The target was a DUF4325 domain-containing protein from Candidatus Peregrinibacteria, or possibly one domain of it.

Target sequence: MILLMRNFGEKLDSRPAGREAWLAMQPRLREISPEEKMTLDFDGVLLLTPSFADEFVTRLLTEYPQRVILKSTNRNVTVQKTLEFLRETWERKPDMQ

Starting antibody Fv (heavy chain HC and light chain LC, each numbered sequentially): VH: QVQLQQSDAELVKPGASVKISCKASGYTFTDWNMHWAKQKPEQGLEWIGYINPGDGDTKYNEKFKGKATLTADKSSSTAYMQLNSLTSEDSAVYFCKRGALLHWGQGTTLTVSS VL: DIQMTQSPASLSVSVGETVTITCRASENIDFMFAWYQQKQGKSPQLLVYADGLLRDGVPSRFSGSGSGTQYSLKINSLQSEDFGSYYCQHTDKDGSTFGGGTRLEIK

Co-folded model of the target and the binder:
């Protein structure tokens, strides 16, 4: 499954927005098979705050261990900085493409 | 279950060198940088630098260049910090850290006394 | 290098009071920021980071706020187990800088 994060907006910049994105994904997440991986593609995202990323990315990594791939994380410096900072709080290095 | 086990306290004379070890377990040793920090009893924390255990790349706080040398041994999952030309100003507790934020070793007390 | 100016250096307060500790960065650090608690004889422990995220297990009486160059840690209804030292930190790929610390003593 491939998710374009820009589908939630070009600026992913609040905890409430992260919560809304998380809730919007629940129907799709309930349908994925146990072997299926999820790719989060950050191409076209202009801003990502730690609170948005914590509500969505951190939560997804926690609830679906070893099933999450982060892609295009270095296209925007703000996105890259936020994800590199939050990685310091994660238990495992996420799969990166 | 990340654990960082540091070597025992050291009592050394001025002018000597010391090598402090930090043995890592519970994670893939080469996936995070190993950071080091200094804390004196009545002073705050100071960042010393980090090493990437995968390729040996290092970054130092300018204040500690020439004082500290960071190395890592992938086969034993152990990071090392050597401190040279010791003075009383080097007396402190030294911590290793997996990455910049979350996991700290228990600390190694260094006392430099004549 | 980024410098972190932490204040106050020490506080003596009673259980149940509300405490605020501040850090000022010498330039915009874009939430690349953390607060630590350190009990005497122990390693620092991450409390609050970034734009107000709490580490798992940290009581909700702890909160972080701020942006840009100024960040605050607030402790509501101080408990006896909250005394100790508190440190702020800026960190990124180029290194880390800690604030000077705040010693919180129970009156």
């Amino acid at each position: 499954m491939i998710l374009l994060m820009r589908n939630f907006g070009e600026k992913l910049d609040s905890r409430p927005a992260g919560r809304e994105a998380w809730l919007a994904m629940q129907p799709r997440l309930r349908e994925i098979s146990p072997e299926e991986k999820m790719t989060l593609d950050f191409d076209g995202v202009l801003l990502l705050t730690p609170s948005f990323a914590d509500e969505f990315v951190t939560r997804l990594l926690t609830e679906y261990p070893q099933r999450v791939i982060l892609k295009s994380t270095n296209r925007n410096v703000t996105v890259q900085k936020t994800l590199e900072f939050l990685r310091e709080t994660w238990e495992r290095k996420p799969d990166m493409q | 279950q990340v654990q960082l086990q540091q070597s025992d306290a050291e009592l050394v004379k001025p002018g000597a060198s010391v090598k402090i070890s930090c043995k890592a377990s519970g994670y893939t040793f080469t996936d995070w940088n190993m950071h080091w920090a200094k804390q004196k009893p009545e002073q705050g924390l100071e960042w010393i630098g980090y090493i990437n255990p995968g390729d040996g790349d290092t970054k130092y706080n300018e204040k500690f260049k020439g004082k500290a040398t960071l190395t890592a041994d992938k086969s034993s999952s152990t990071a090392y910090m050597q401190l040279n030309s010791l003075t009383s100003e080097d007396s402190a507790v030294y911590f290793c850290k997996r990455g910049a934020l979350l996991h700290w070793g228990q600390g190694t007390t260094l006392t430099v006394s004549s | 290098d980024i410098q972190m100016t932490q204040s106050p250096a020490s506080l003596s307060v009673s259980v149940g009071e509300t405490v605020t500790i501040t850090c000022r960065a010498s330039e915009n650090i874009d939430f690349m920021f953390a607060w630590y608690q350190q009990k005497q004889g122990k390693s620092p422990q991450l409390l609050v980071y970034a734009d107000g995220l709490l580490r798992d297990g940290v009581p909700s009486r702890f909160s972080g706020s701020g942006s840009g160059t100024q960040y605050s840690l607030k402790i509501n209804s101080l408990q006896s187990e909250d005394f100790g030292s508190y440190y702020c930190q800026h960190t990124d790929k180029d290194g880390s800088t800690f604030g000077g610390g705040t010693r919180l003593e129970i009156k």

All structures and effects on binding described here came from computation, not from experiment.

In the first trial, leucine in place of HC Gly99, in CDR-H3, was predicted to weaken binding greatly. The glycine had only grazed target Glu88, whereas leucine rested against it, as did HC Ala100. However, HC Asp31 lost its backbone hydrogen bond to target Arg87, HC Trp32 left target Glu91, and LC Thr91 left target Phe85. The added bulk probably displaced the surrounding loops, and the replacement was dropped.

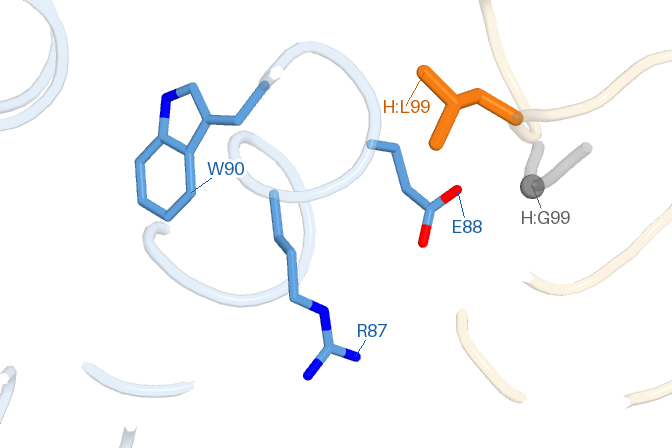
Leucine (orange, new) in place of HC Gly99 (gray, old), with target Arg87, Glu88 and Trp90 (blue). Here and below, any dashes link polar atoms that lie close in one sampled model; some don't hold up in repeat predictions, and the text doesn't count them.

Against the starting design, the variant with histidine in place of HC Leu102, also in CDR-H3, lost on predicted affinity. Leucine had lain against Thr89 of a target helix, while histidine gave up that contact and merely brushed target Glu88. A polar ring seemed a poor substitute for an aliphatic side chain beside the threonine's methyl group.

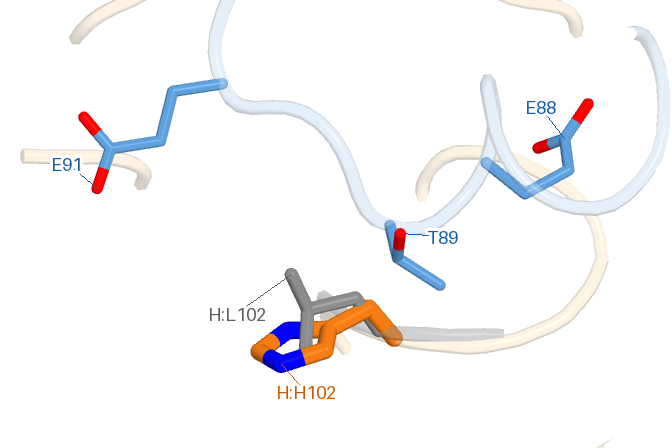
Histidine in place of HC Leu102, with target Glu88, Thr89 and Glu91.

Once tyrosine was introduced in place of LC Phe33, in CDR-L1, the antibody became a tighter binder in the model. Both rings lay at the margin of target Phe85, so the hydroxyl probably acted indirectly. LC Phe31 gained contact with target Lys81 and Thr82, LC Met32 lost contact with that lysine, and HC Trp32 formed a hydrogen bond to the backbone of target Arg87. This variant became the best design so far.

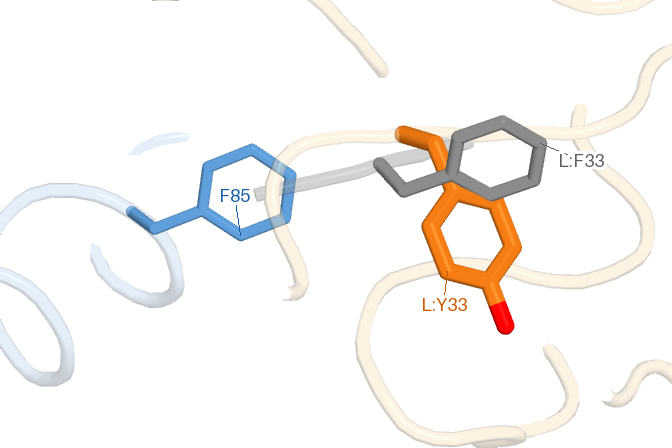
Tyrosine in place of LC Phe33, with target Phe85.

With tyrosine in place of HC Trp32, in CDR-H1, the computed interaction was essentially unaffected. Tyrosine kept the hydrogen bond to the target's Arg87 backbone and the contacts with Arg87, Arg92 and Lys93. It added hydrogen bonds to the backbone of target Trp90 and Lys93 but no longer covered Glu91. The new bonds may have offset the smaller ring surface, and tryptophan was retained at this stage.

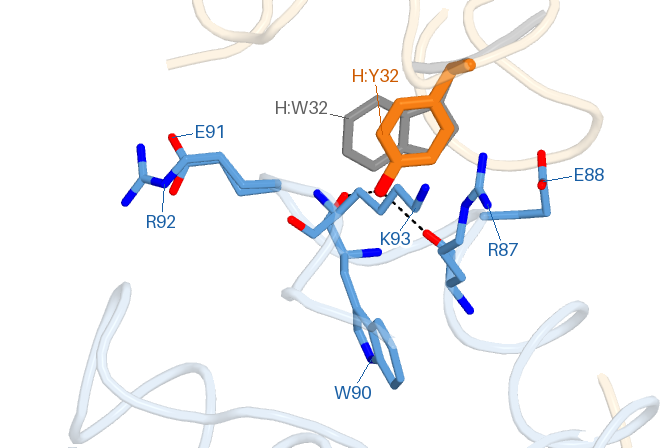
Tyrosine in place of HC Trp32, with target Arg87, Glu88 and Trp90 to Lys93.

Glutamine in place of LC Met32, in CDR-L1, was predicted to strengthen binding. Both side chains lay against target Phe85, so the contacts did not explain the gain, although an amide might suit a partly exposed position better than methionine. Glutamine was carried forward alongside LC Tyr33.

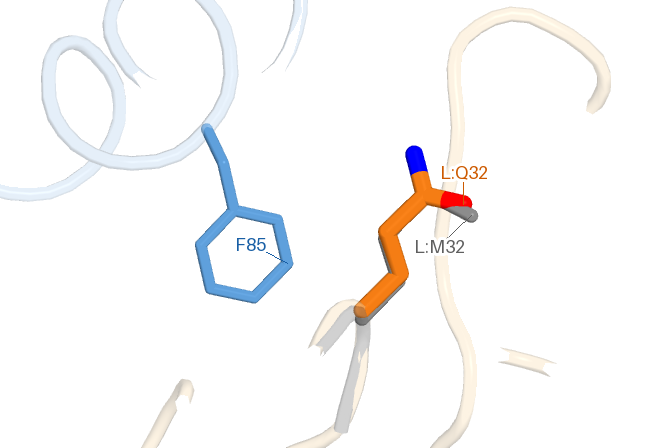
Glutamine in place of LC Met32, with target Phe85.

Against the best design so far, the variant with glutamine in place of HC Asp31, in CDR-H1, lost on modelled affinity. The backbone hydrogen bond to target Arg87 and the contact with target Lys93 persisted, but HC Arg98 lost its hydrogen bond to the backbone of target Glu91. Removing a negative charge near two basic target residues may also have been costly.

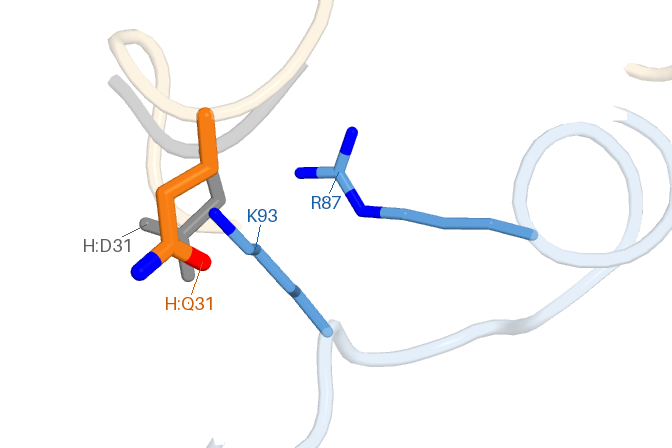
Glutamine in place of HC Asp31, with target Arg87 and Lys93.

The next trial combined tyrosine in place of HC Trp32, valine in place of HC Leu102 and arginine in place of LC Leu54, and the antibody became a tighter predicted binder. Tyrosine again added hydrogen bonds to the backbone of target Trp90 and Lys93, and valine preserved the contact with target Thr89. LC position 54, in CDR-L2, had no stable target contact before or after. LC Asp51 gained a hydrogen bond from its backbone to target Ser51, while LC Tyr49 lost touch with target Leu86. Tyrosine alone had been neutral in an earlier background, and no single replacement could be credited. All three were carried forward.

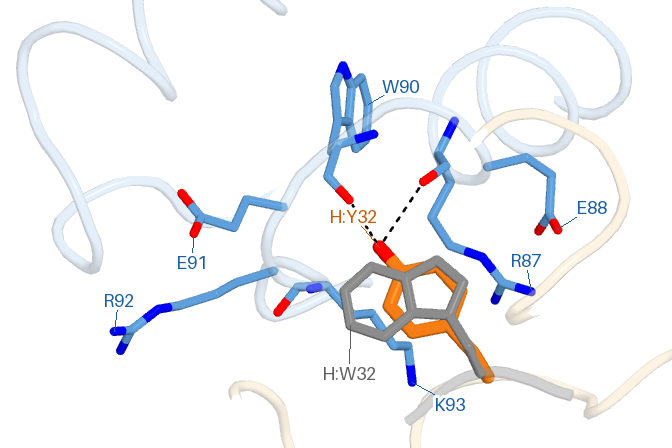
Tyrosine in place of HC Trp32, with target Arg87, Glu88 and Trp90 to Lys93.

With lysine in place of HC Arg98, valine in place of HC Ala100 and serine in place of LC Ala50, the computed interaction was strongly disfavoured. In CDR-H3, arginine had hydrogen-bonded to the backbone of target Trp90 and Glu91, but lysine, lacking the broad guanidinium group, reached only Glu91. Valine kept the backbone bond to target Glu88 and added contact there. In CDR-L2, serine stayed on target Pro50 but lost Phe85, and elsewhere HC Tyr32 left target Lys93. The loss could not be apportioned among the replacements.

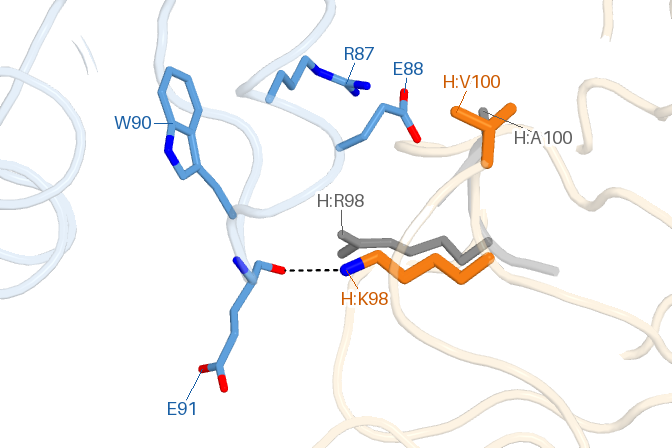
Lysine in place of HC Arg98 and valine in place of HC Ala100, with target Arg87, Glu88, Trp90 and Glu91.

Tyrosine in place of HC Gly99 was predicted to weaken binding sharply. Unlike glycine, the ring pressed against target Glu88, which HC Tyr32 now also touched, while LC Asp51 lost the bond from its backbone to target Ser51. As with leucine, more contact with this glutamate brought no benefit, suggesting that the loop needed glycine's small size or flexibility.

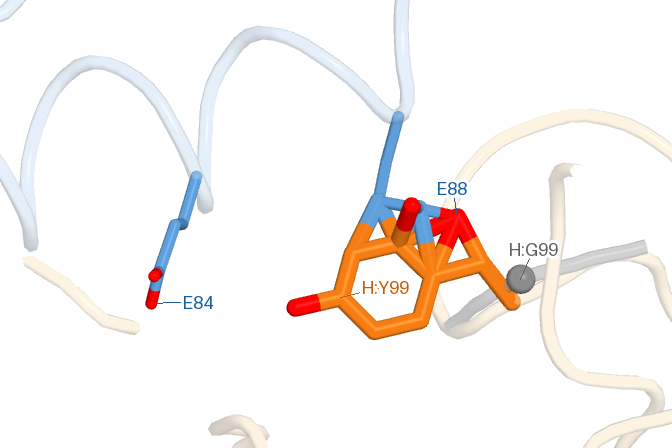
Tyrosine in place of HC Gly99, with target Glu84 and Glu88.

Against the best design so far, a variant with serine in place of HC Asp31, leucine in place of HC Gly99 and leucine in place of LC Phe31 lost heavily on predicted affinity. Serine scarcely reached target Lys93, and HC Leu99 again met target Glu88. In CDR-L1, phenylalanine had spanned target Pro50, Lys81, Thr82 and Phe85, but leucine retained only Pro50. LC Asp30 gained a salt bridge to target Lys81, while hydrogen bonds from HC Arg98 to target Glu91 and from the LC Asp51 backbone to target Ser51 disappeared. HC Leu99 had been very costly alone, so the other replacements' shares were uncertain.

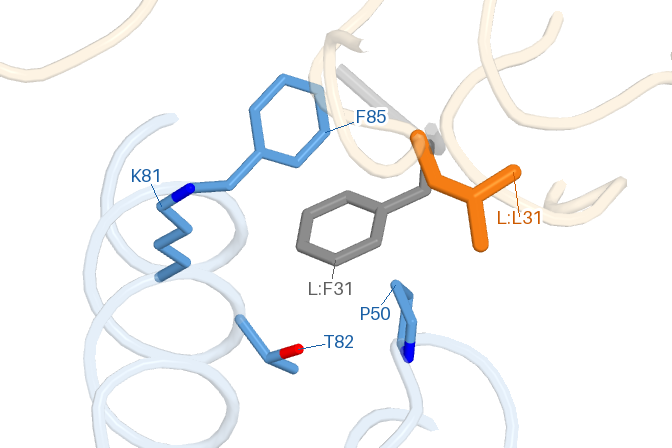
Leucine in place of LC Phe31, with target Pro50, Lys81, Thr82 and Phe85.

Once glutamate was introduced in place of LC Asp51, in CDR-L2, the antibody was neither a tighter nor a weaker binder in the model. The longer acid still touched target Pro50 and hydrogen-bonded to target Ser51 and its backbone, but lost the close packing and the bond from its own backbone to that serine. New contacts may have compensated: LC Asp30 formed a salt bridge with target Lys81, LC Gln32 reached the same lysine, and LC Tyr49 regained target Leu86. Aspartate was kept.

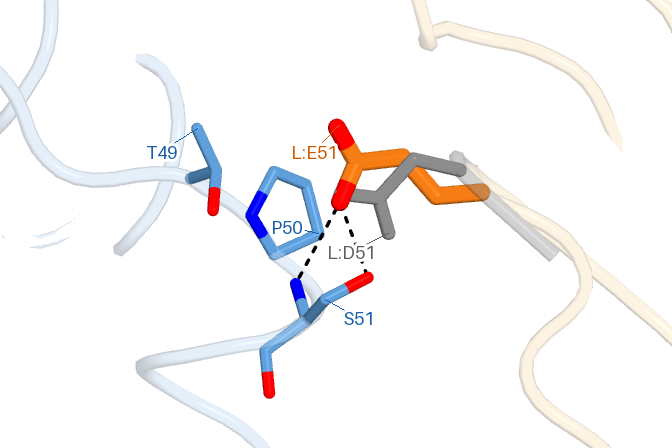
Glutamate in place of LC Asp51, with target Thr49, Pro50 and Ser51.

With alanine in place of HC Gly99, asparagine in place of LC Phe31 and lysine in place of LC Tyr33, the predicted interaction was strongly disfavoured. The complex could not be modelled reliably, so the new contacts were unknown. The variant lacked both the CDR-H3 glycine and two CDR-L1 rings near target Phe85, and any of these losses could have contributed.

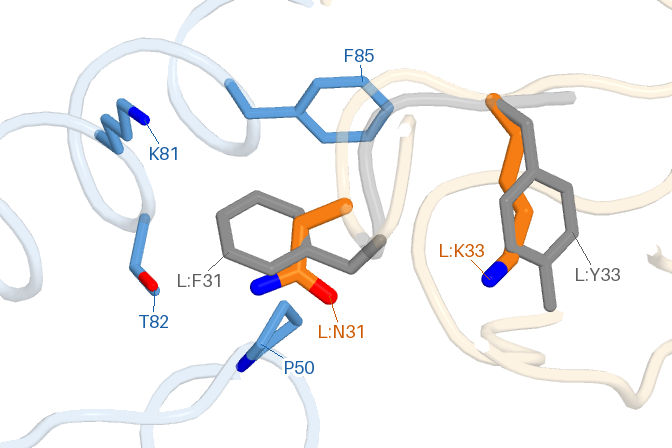
Asparagine in place of LC Phe31 and lysine in place of LC Tyr33, laid onto the earlier design's pose, with target Pro50, Lys81, Thr82 and Phe85.

Threonine in place of LC Ala50 was predicted to weaken binding greatly. Like alanine, it touched target Pro50 and Phe85, and the only loss was the packing of neighbouring LC Asp51 against target Ser51. The contacts hardly explained so large an effect. Together with the earlier serine variant, the result suggested a tight, nonpolar site unsuited to a hydroxyl or extra bulk.

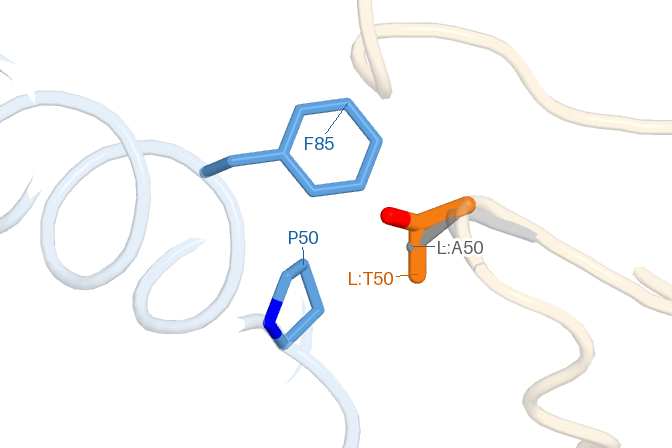
Threonine in place of LC Ala50, with target Pro50 and Phe85.

Against the best design so far, the variant with tyrosine in place of HC Leu101, in CDR-H3, lost by a wide margin on computed affinity. Both residues lay against target Phe85 and Glu88, and HC Arg98 even gained a hydrogen bond to the backbone of that glutamate. The contacts did not account for the loss, though a long, rigid ring may have fitted the helix surface less well than leucine.

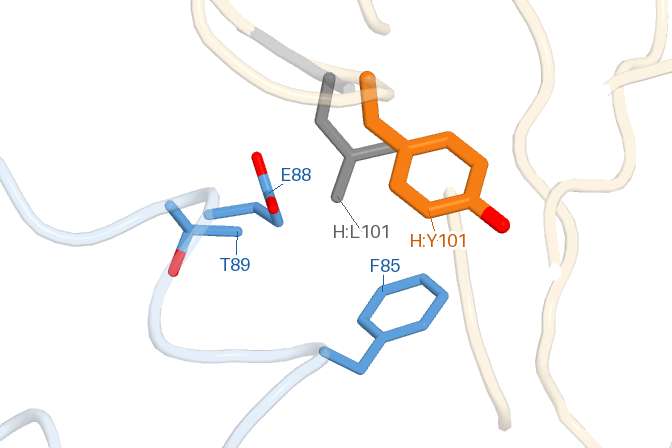
Tyrosine in place of HC Leu101, with target Phe85, Glu88 and Thr89.

Once tryptophan was introduced in place of LC Thr91, in CDR-L3, the antibody became a weaker predicted binder. The indole kept threonine's contact with target Phe85 and extended to Glu88. No contact was lost, but the large ring may have crowded the site or shielded the glutamate from water.

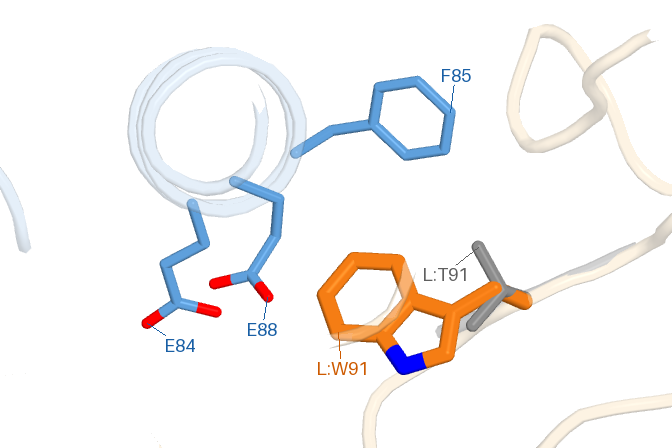
Tryptophan in place of LC Thr91, with target Glu84, Phe85 and Glu88.

With glycine in place of HC Arg98, isoleucine in place of HC Val102 and tyrosine in place of LC Phe31, the modelled interaction was strongly disfavoured. The hydrogen bonds to target Trp90 and Glu91 vanished, isoleucine did not hold target Thr89, and tyrosine touched only target Pro50. HC Tyr32 shifted from target Arg87 to Glu88, and the LC Asp51 backbone lost its bond to target Ser51. HC Leu101 reached target Thr89 and LC Asp30 formed a salt bridge to target Lys81, apparently without making up the deficit. The individual effects could not be separated.

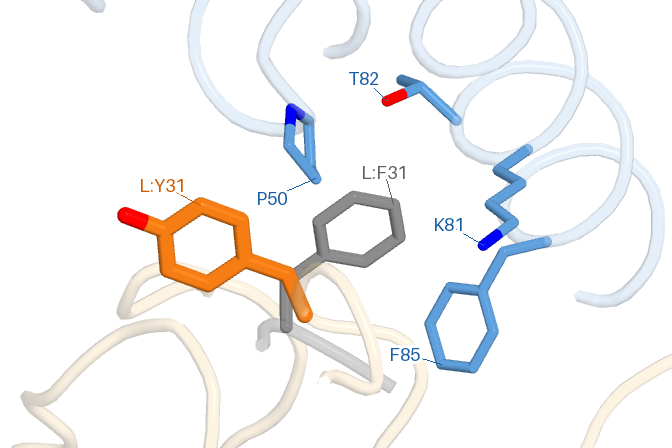
Tyrosine in place of LC Phe31, with target Pro50, Lys81, Thr82 and Phe85.

Proline in place of LC Phe31 was predicted to weaken binding. It kept target Pro50 but lost Lys81, Thr82 and Phe85. LC Gln32 reached target Lys81 and LC Tyr49 reached target Leu86, while the LC Asp51 backbone again lost its bond to target Ser51. Leucine and tyrosine had also retained only Pro50, suggesting that phenylalanine's shape and nonpolar ring best bridged this patch.

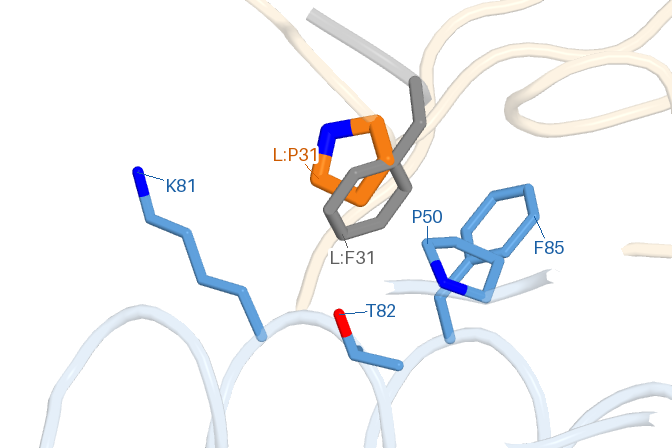
Proline in place of LC Phe31, with target Pro50, Lys81, Thr82 and Phe85.

The best design overall carried HC Tyr32 and Val102 with LC Gln32, Tyr33 and Arg54. It was predicted to bind far better than the starting design, and its interface was modelled with confidence.

Final sequence: VH: QVQLQQSDAELVKPGASVKISCKASGYTFTDYNMHWAKQKPEQGLEWIGYINPGDGDTKYNEKFKGKATLTADKSSSTAYMQLNSLTSEDSAVYFCKRGALVHWGQGTTLTVSS VL: DIQMTQSPASLSVSVGETVTITCRASENIDFQYAWYQQKQGKSPQLLVYADGLRRDGVPSRFSGSGSGTQYSLKINSLQSEDFGSYYCQHTDKDGSTFGGGTRLEIK

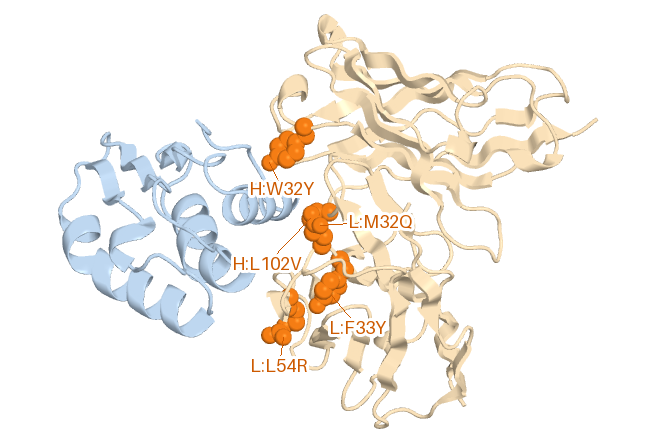
The final complex, with the target in pale blue, the binder in pale orange and side chains that differ from the start as orange spheres.

Overall, the predictions favoured a close, largely nonpolar fit around target Pro50 and Phe85, supplied by phenylalanine at LC 31, alanine at LC 50 and leucine at HC 101, with support from LC Tyr49, Leu53 and Thr91. At the edge of this patch they preferred glutamine at LC 32 and tyrosine at LC 33. Target Ser51 was served about equally by aspartate or glutamate at LC 51, and target Thr89 by leucine or valine at HC 102. Along target Arg87 to Lys93, the favoured designs hydrogen-bonded to the target backbone through arginine at HC 98 and tyrosine or tryptophan at HC 32, with aspartate at HC 31 beside Lys93. The predictions argued against replacing HC Gly99 or LC Phe31, placing histidine at HC 102, or enlarging LC Ala50, LC Thr91 or HC Leu101. Added bulk against target Glu88 consistently accompanied weaker predicted binding.